The binder in this exercise covers a patch of strands and loops on methionine-tRNA ligase from Nitrososphaeria, represented by what may be a single domain of the enzyme. The patch mixes nonpolar side chains with lysines and an arginine.

Target sequence: MSKEVPFEEFSRLDIRIGKIVDAQQIAGSKKLIKLTIDIGGVMKTSVAGIGDNYKPDQLSSKLVAIVTNLKPRKVFGIESEVMILAALDGPNVSILQPDKQVSAGSKVT

Starting binder, 65 residues: NEEMLELLREIAEEMVSGGAYTQPLTKDDMIEVLEEAAEVLGFSEEELDDLLDFFEEFYNEEFNQ

Structure prediction before any mutation:
């Protein structure tokens, strides 16, 4: 059972809707996909291990929930600046999308 | 050589530290990614063995302590 988190700690996360404008498989990796994500006029990079569930051409133009204010980390020399959110259900991975159409950059709460 | 060993160490450390932001990679997934990268980069079998040894060391320090 997870430890409870005060609302103030949750509210420090900057969660938004981004639009995937480019997706490329990272050379030599079936699992890693490099995403370029539009967050309302700012482009950010995410490296995501979703390649077993998604091919790059399925991802272009999709909206996805992202966390924008984690410290960047490098994976294979690529700086991953934002983290996409996904539901995990055993082997199934499903990116989180808004139920209704919203603009890139929309805040998530 | 020492320059190659340091490069392999850096790659292994980056894979472990980056895994927290590359969900949902398992340990086996990370190993597969490293093996695929070794093929693309043309690493010898000995270099791959060293890379995976460094990865195991960093992984155990990070996740099994």
């Amino acid at each position: 059972m997870s430890k409870e988190v005060p609302f103030e700690e949750f509210s420090r996360l900057d969660i938004r809707i981004g639009k995937i404008v480019d997706a490329q498989q990272i050379a030599g990796s079936k699992k890693l996909i490099k995403l370029t994500i539009d967050i309302g006029g700012v482009m950010k990079t995410s490296v995501a291990g979703i390649g077993d569930n998604y091919k790059p051409d399925q991802l272009s133009s999709k909206l996805v929930a992202i966390v924008t204010n984690l410290k960047p980390r490098k994976v294979f020399g690529i700086e991953s600046e934002v983290m996409i959110l996904a539901a995990l259900d055993g082997p199934n991975v499903s990116i989180l999308q808004p139920d209704k159409q919203v603009s890139a950059g929309s805040k998530v709460t | 050589n020492e320059e190659m060993l340091e490069l392999l160490r850096e790659i292994a450390e980056e894979m472990v530290s980056g895994g927290a932001y590359t969900q949902p990679l398992t340990k086996d997934d990370m190993i597969e990614v490293l093996e695929e990268a070794a093929e693309v980069l043309g690493f010898s079998e000995e270099e791959l063995d060293d890379l995976l040894d460094f990865f195991e060391e960093f992984y155990n320090e990070e996740f099994n302590q």

Every structure and every change in binding described here is calculated by a model, and none is measured. Each variant carries one or two substitutions in the binder and is compared with the template, the best design up to that point. The first template is the starting binder, which the model cannot place reliably on the target.

## Variant 1: Y21Q

Predicted binding puts Y21Q about level with the template. An aromatic ring in binder helix 1 gives way to a smaller polar amide. Neither version settles into a dependable pose, so there are no contacts to compare, and Y21 stays.

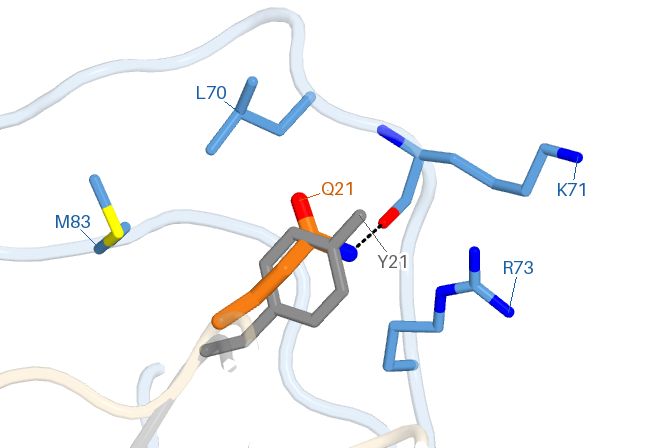
Y21Q near target L70, K71, R73 and M83, with the old side chain gray, the new one orange and target residues blue. Dashes in these pictures mark polar contacts in a single prediction; the description keeps to bonds found in a majority of the models.

## Variant 2: T22K/E32L

Judged against the template, T22K/E32L weakens predicted binding. The pair adds a positive charge to the binder's loop and removes a negative one from helix 2, which may suit a lysine-rich patch poorly. The pose remains uncertain and neither substitution can be singled out. Both are dropped.

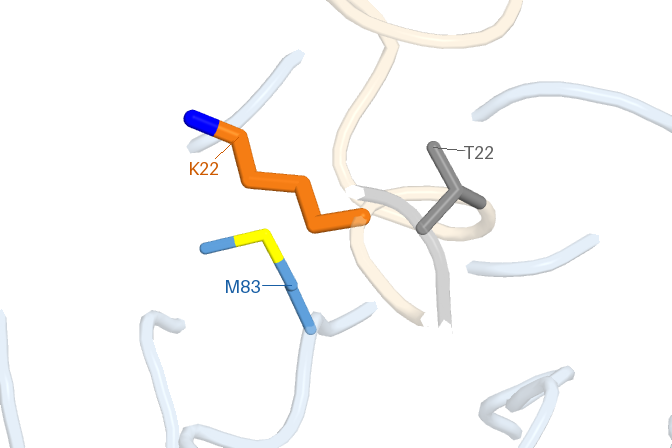
T22K near target M83, with the old binder superimposed on the new pose.

## Variant 3: A37I

A37I behaves in the model much like the template. It puts a larger, branched side chain on helix 2, but the binder still has no reliable placement. A37 is retained.

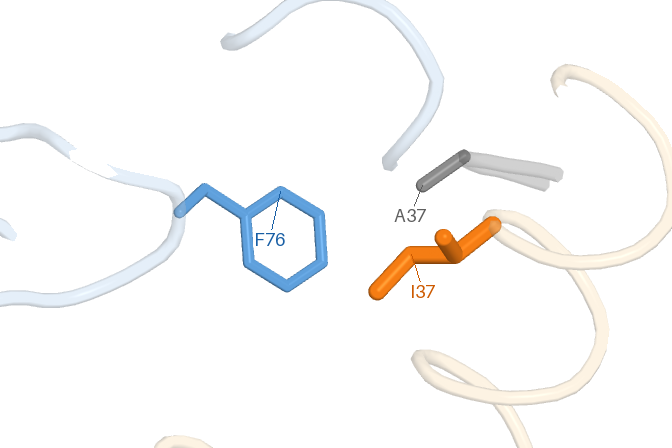
A37I beside target F76.

## Variant 4: L34I

Given L34I, the model expects essentially unaltered binding. This helix 2 substitution preserves size and hydrophobicity and only moves the branch point. The pose stays unresolved, and the template keeps L34.

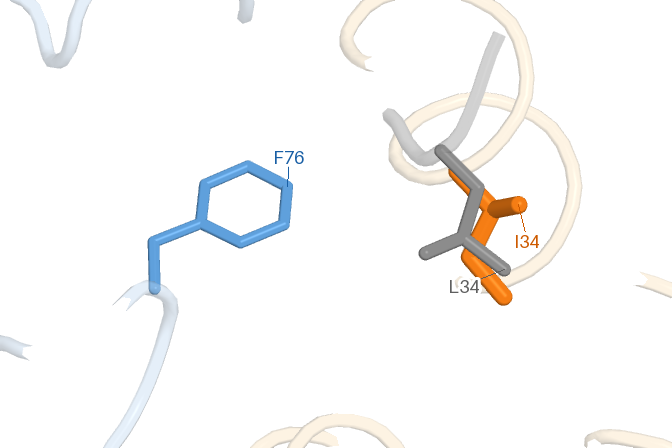
L34I beside target F76.

## Variant 5: V33P

V33P is predicted to bind less strongly than the template. Proline lacks the backbone NH needed for helical hydrogen bonding, so it may disturb helix 2. No trustworthy pose is available to check this, and V33 stays.

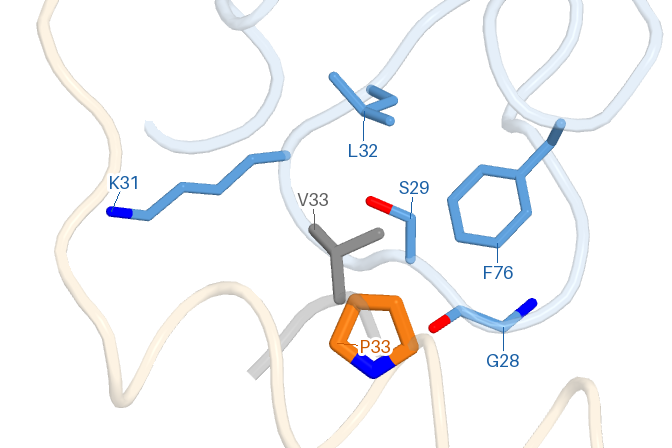
V33P among target G28, S29, K31, L32 and F76.

## Variant 6: L25S

The predicted outcome for L25S is a loss. Serine strips nonpolar surface from the binder's loop, a plausible cost, although neither version has dependable contacts to confirm it. L25 is kept.

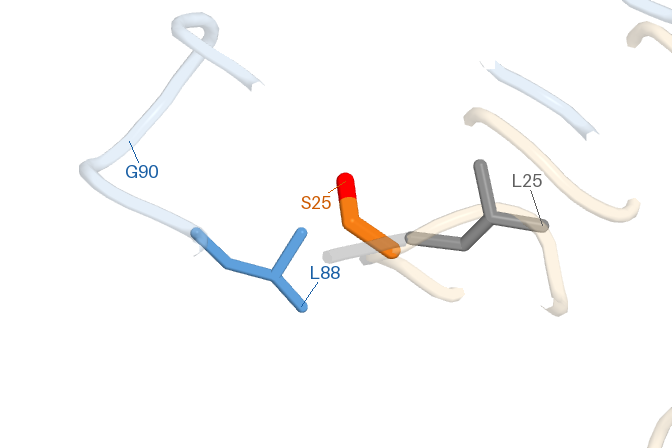
L25S near target L88 and G90, with the old binder superimposed on the new pose.

## Variant 7: E36L

The model places E36L below the template. Leucine removes both a charge and a hydrogen-bonding group from helix 2. With the placement still uncertain, we cannot say whether either explains the result, and E36 remains.

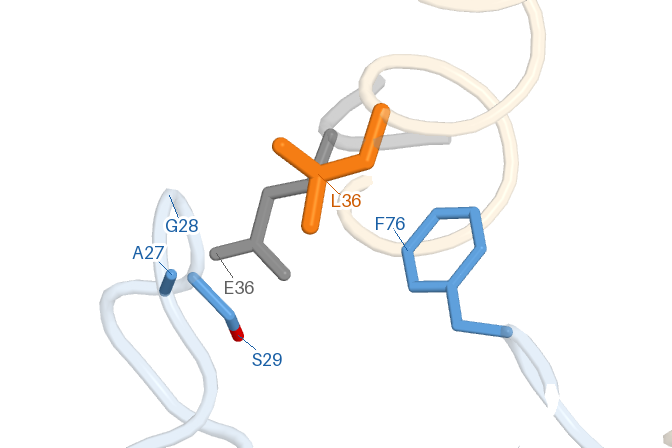
E36L near target A27, G28, S29 and F76, with the old binder superimposed on the new pose.

## Variant 8: T22M

Relative to the template, T22M improves predicted binding. For the first time the binder takes a well-defined pose, with M22 in its loop resting against target L32, V47 and V75. Threonine is short and partly polar, whereas a long, flexible methionine can plausibly reach this nonpolar cluster and adapt to its shape. T22M becomes the template.

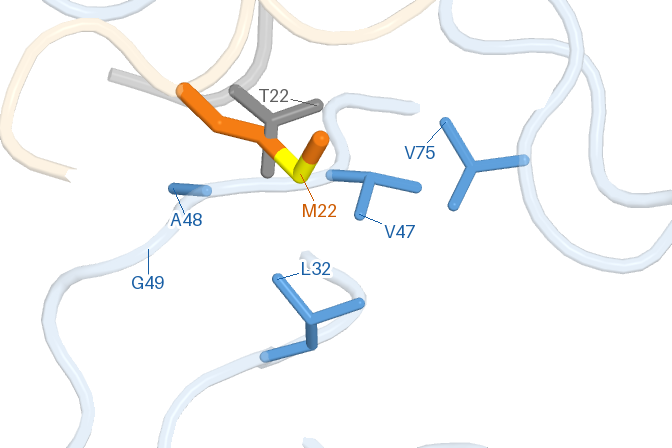
T22M with target L32, V47, A48, G49 and V75.

## Variant 9: A37L

A37L behaves as a poorer binder in the model. In the template, A37 on helix 2 lies against target F76, and with leucine the defined pose disappears. Crowding is a reasonable inference. The similarly bulky A37I made little difference, but its template had no settled pose to lose. A37 stays.

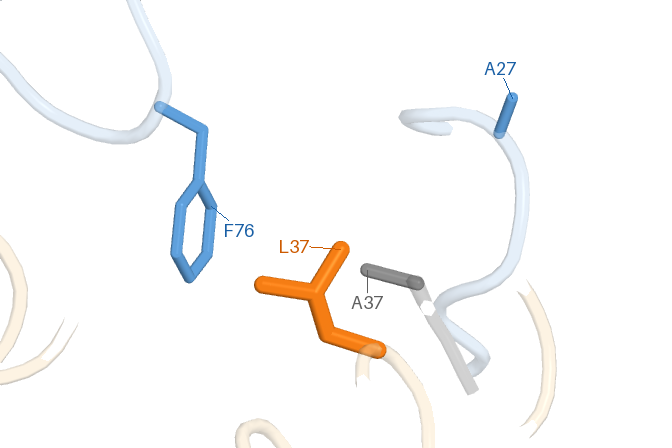
A37L with target A27 and F76.

## Variant 10: G18A

With G18A, the model expects stronger binding. G18 in helix 1 only grazes target R73, K74 and V75, while alanine sits firmly against V75. Its methyl group probably fills a small gap, and alanine also favors helix formation.

Elsewhere, binder S17 gains a hydrogen bond to target R73 and binder V33 meets target S29. Binder E14 loses its hydrogen bonds to the backbone of target F76 and G77, so the gain involves a trade. G18A is carried forward.

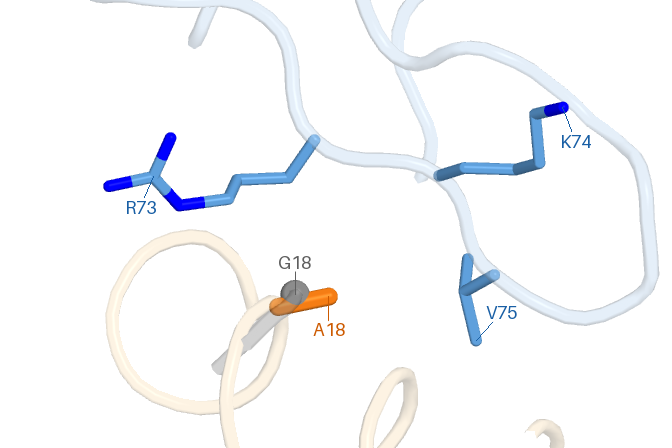
G18A with target R73, K74 and V75.

## Variant 11: P24L

P24L is expected to bind more strongly than the template. In the binder's loop, P24 lies against target L88 and V93, whereas leucine turns to target K31 and L32, and binder L25 takes over at L88. Binder M22 forms a backbone-to-backbone hydrogen bond with target G49, and binder Q23 bonds to the backbone of target I84.

Removing proline's constraint may be what allows this rearrangement. Some contacts go: binder A18 with target V75, binder M22 with target L32, and the hydrogen bond from binder Y21 to the backbone of target K71. P24L joins the template.

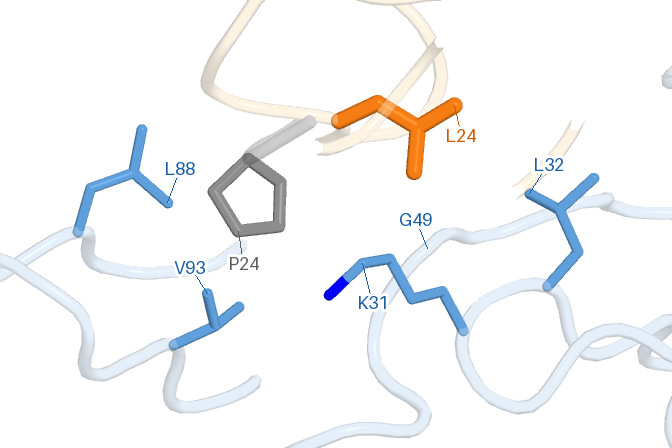
P24L with target K31, L32, G49, L88 and V93.

## Variant 12: A20P

For A20P, the computed outcome is a gain. A20, at the end of helix 1, has no persistent target contact, and proline only brushes target M83, which explains little. An unfavorable approach between binder D29 and target D52, both negative, also disappears. Proline may act indirectly by shaping the turn into the loop. A20P is adopted.

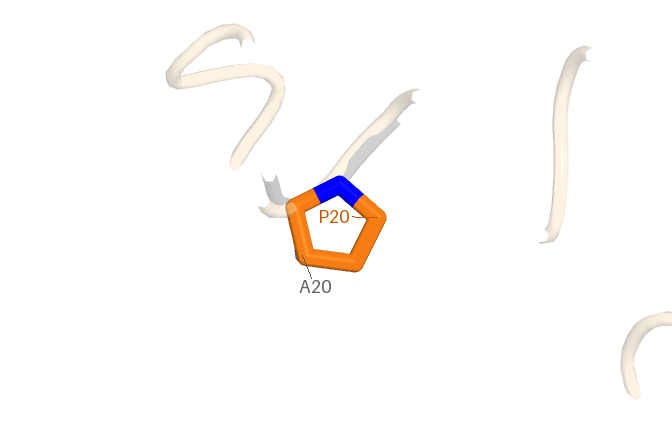
A20P, with no target residue near enough to be drawn.

## Variant 13: D28A

Modelled binding for D28A is about even with the template. Neither aspartate nor alanine at this helix 2 position holds a lasting contact with the target, consistent with the charge mattering little. D28 is retained.

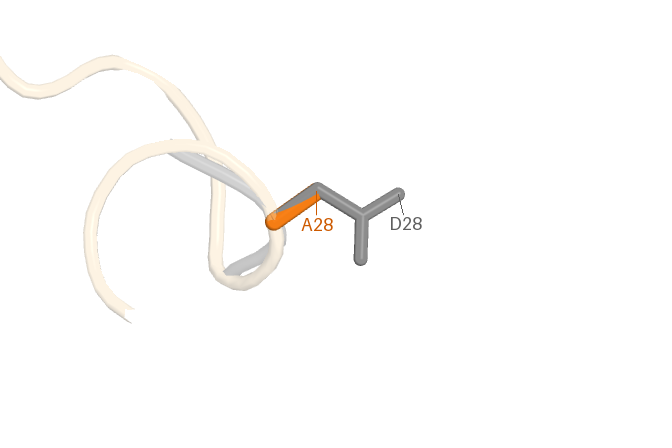
D28A, with no target residue near enough to be drawn.

## Variant 14: E14K

Compared with the template, E14K sharply reduces predicted binding. E14 on helix 1 only skims target K74, V75 and F76, and lysine keeps no stable contact at all. Such light contacts hardly account for so large a loss. Charge offers a likelier reason, since the substitution brings a positive group toward target R73 and K74. E14 stays.

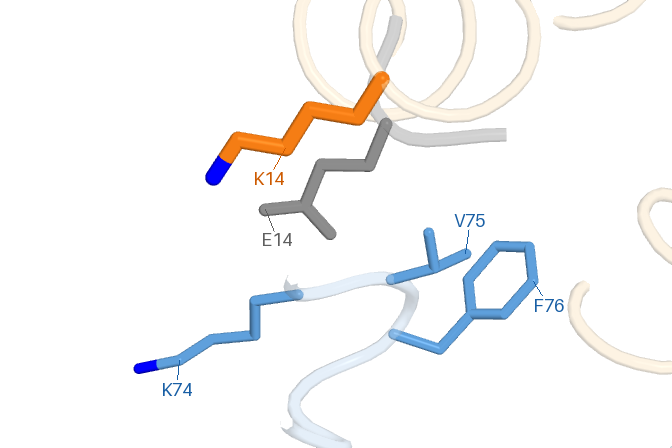
E14K with target K74, V75 and F76.

## Variant 15: Y21Q/L24G

Y21Q/L24G behaves as an improved binder in the model. Binder Q21 lies against target R73 and M83, as tyrosine did. Binder G24 gives up leucine's contacts with target K31 and L32 and only grazes L88. Binder E14 now rests on target V75 and recovers its hydrogen bonds to the backbone of F76 and G77. Meanwhile, binder M22 loses its backbone bond to target G49, and binder L25 leaves target L88.

A more flexible loop may let helix 1 seat better, but neither substitution can take the credit: Y21Q was neutral alone only in an earlier design with no settled pose. Both are carried forward.

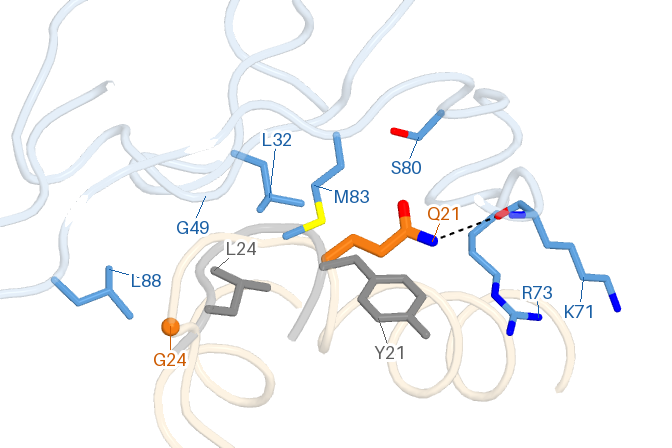
Y21Q/L24G with target L32, G49, K71, R73, S80, M83 and L88.

## Variant 16: Q23P

Given Q23P, the model expects diminished binding. Q23 in the binder's loop nestles against target A48, I50 and I84 and hydrogen bonds to the backbone of G49 and I84. Proline, with no amide side chain or backbone NH, contacts only target M83.

Binder M22 also slips off target L32 and V75, and binder V40 leaves target A27. A new contact between binder Q21 and target L70 apparently cannot compensate, and Q23 is kept.

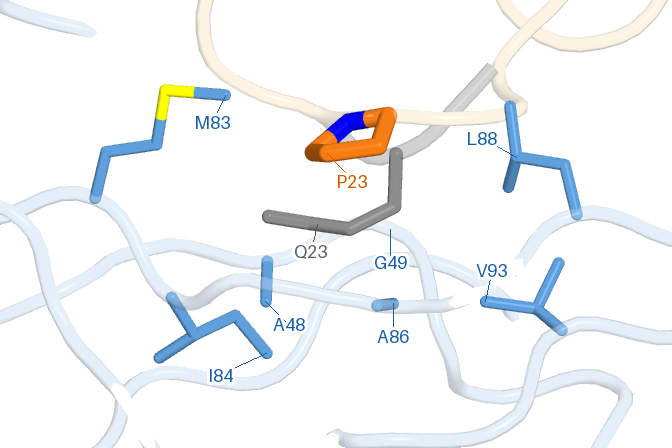
Q23P with target A48, G49, M83, I84, A86, L88 and V93.

## Variant 17: M22Y

M22Y is predicted to bind far less strongly than the template. Tyrosine keeps methionine's contacts with target V47 and V75 but loses L32. Binder E14 gains a salt bridge with target R73, while losing its contact with K74 and its bonds to the backbone of F76 and G77. Binder I11 picks up target V75.

The rigid ring seems to fit the nonpolar cluster poorly and to shift helix 1. A new salt bridge, we see, need not mean a better predicted interface. M22 stays.

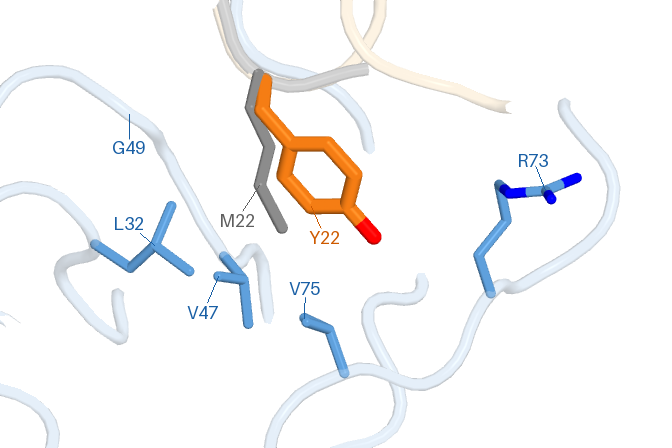
M22Y with target L32, V47, G49, R73 and V75.

## Variant 18: E36Y

The predicted result for E36Y is a loss. E36 on helix 2 touches target S29 and hydrogen bonds to it and to the backbone of target K30. Tyrosine lies against target G28 and S29 without either bond, and binder V40 loses target A27. Since E36L also fared worse, the carboxylate appears more useful here than nonpolar bulk. E36 is retained.

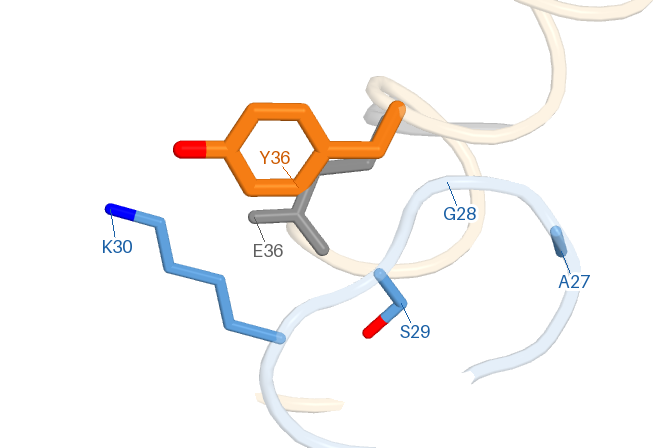
E36Y with target A27, G28, S29 and K30.

## The final design

The best design overall is variant 15, which differs from the start by G18A/A20P/Y21Q/T22M/P24G. It is predicted to bind far better than the starting binder, and the model is confident of its interface.

Final sequence: NEEMLELLREIAEEMVSAGPQMQGLTKDDMIEVLEEAAEVLGFSEEELDDLLDFFEEFYNEEFNQ

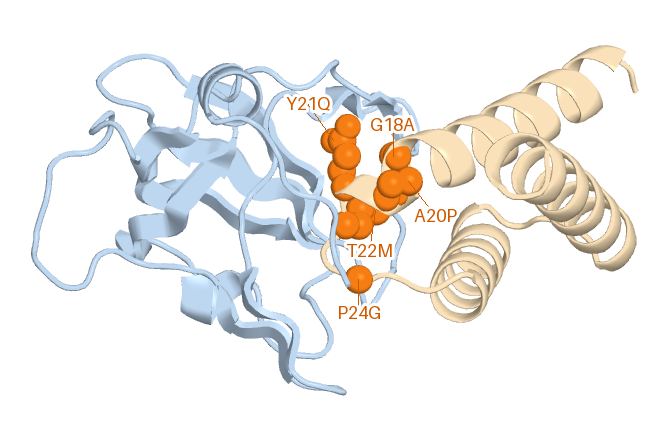
The whole final complex, with the target pale blue, the binder pale orange and side chains that differ from the start as orange spheres.

## What this target wants

The predictions favor a flexible, nonpolar side chain at binder position 22, where methionine meets target L32, V47 and V75. Beside it, they favor glutamine at binder position 23 for bonding to the backbone of target G49 and I84. Small alanines suit binder positions 18 and 37, against target V75 and F76 respectively. Binder I11, M15 and V33 also surround F76, though I11 and M15 were never varied.

Around this core, the model favors acidic and polar groups. Binder E14 and E36 bond to the backbone of target loops, binder S17 bonds to target R73, and binder D29 and E32 form salt bridges with target K31. The binder's turn and loop do best with P20 and the Q21/G24 pair, probably in part through backbone shape.

In the binder, the predictions argue against lysine at 14, tyrosine at 22, proline at 23, and leucine or tyrosine at 36, as well as leucine at 37. On weaker evidence, obtained before any pose had settled, they also disfavor serine at 25 and proline at 33.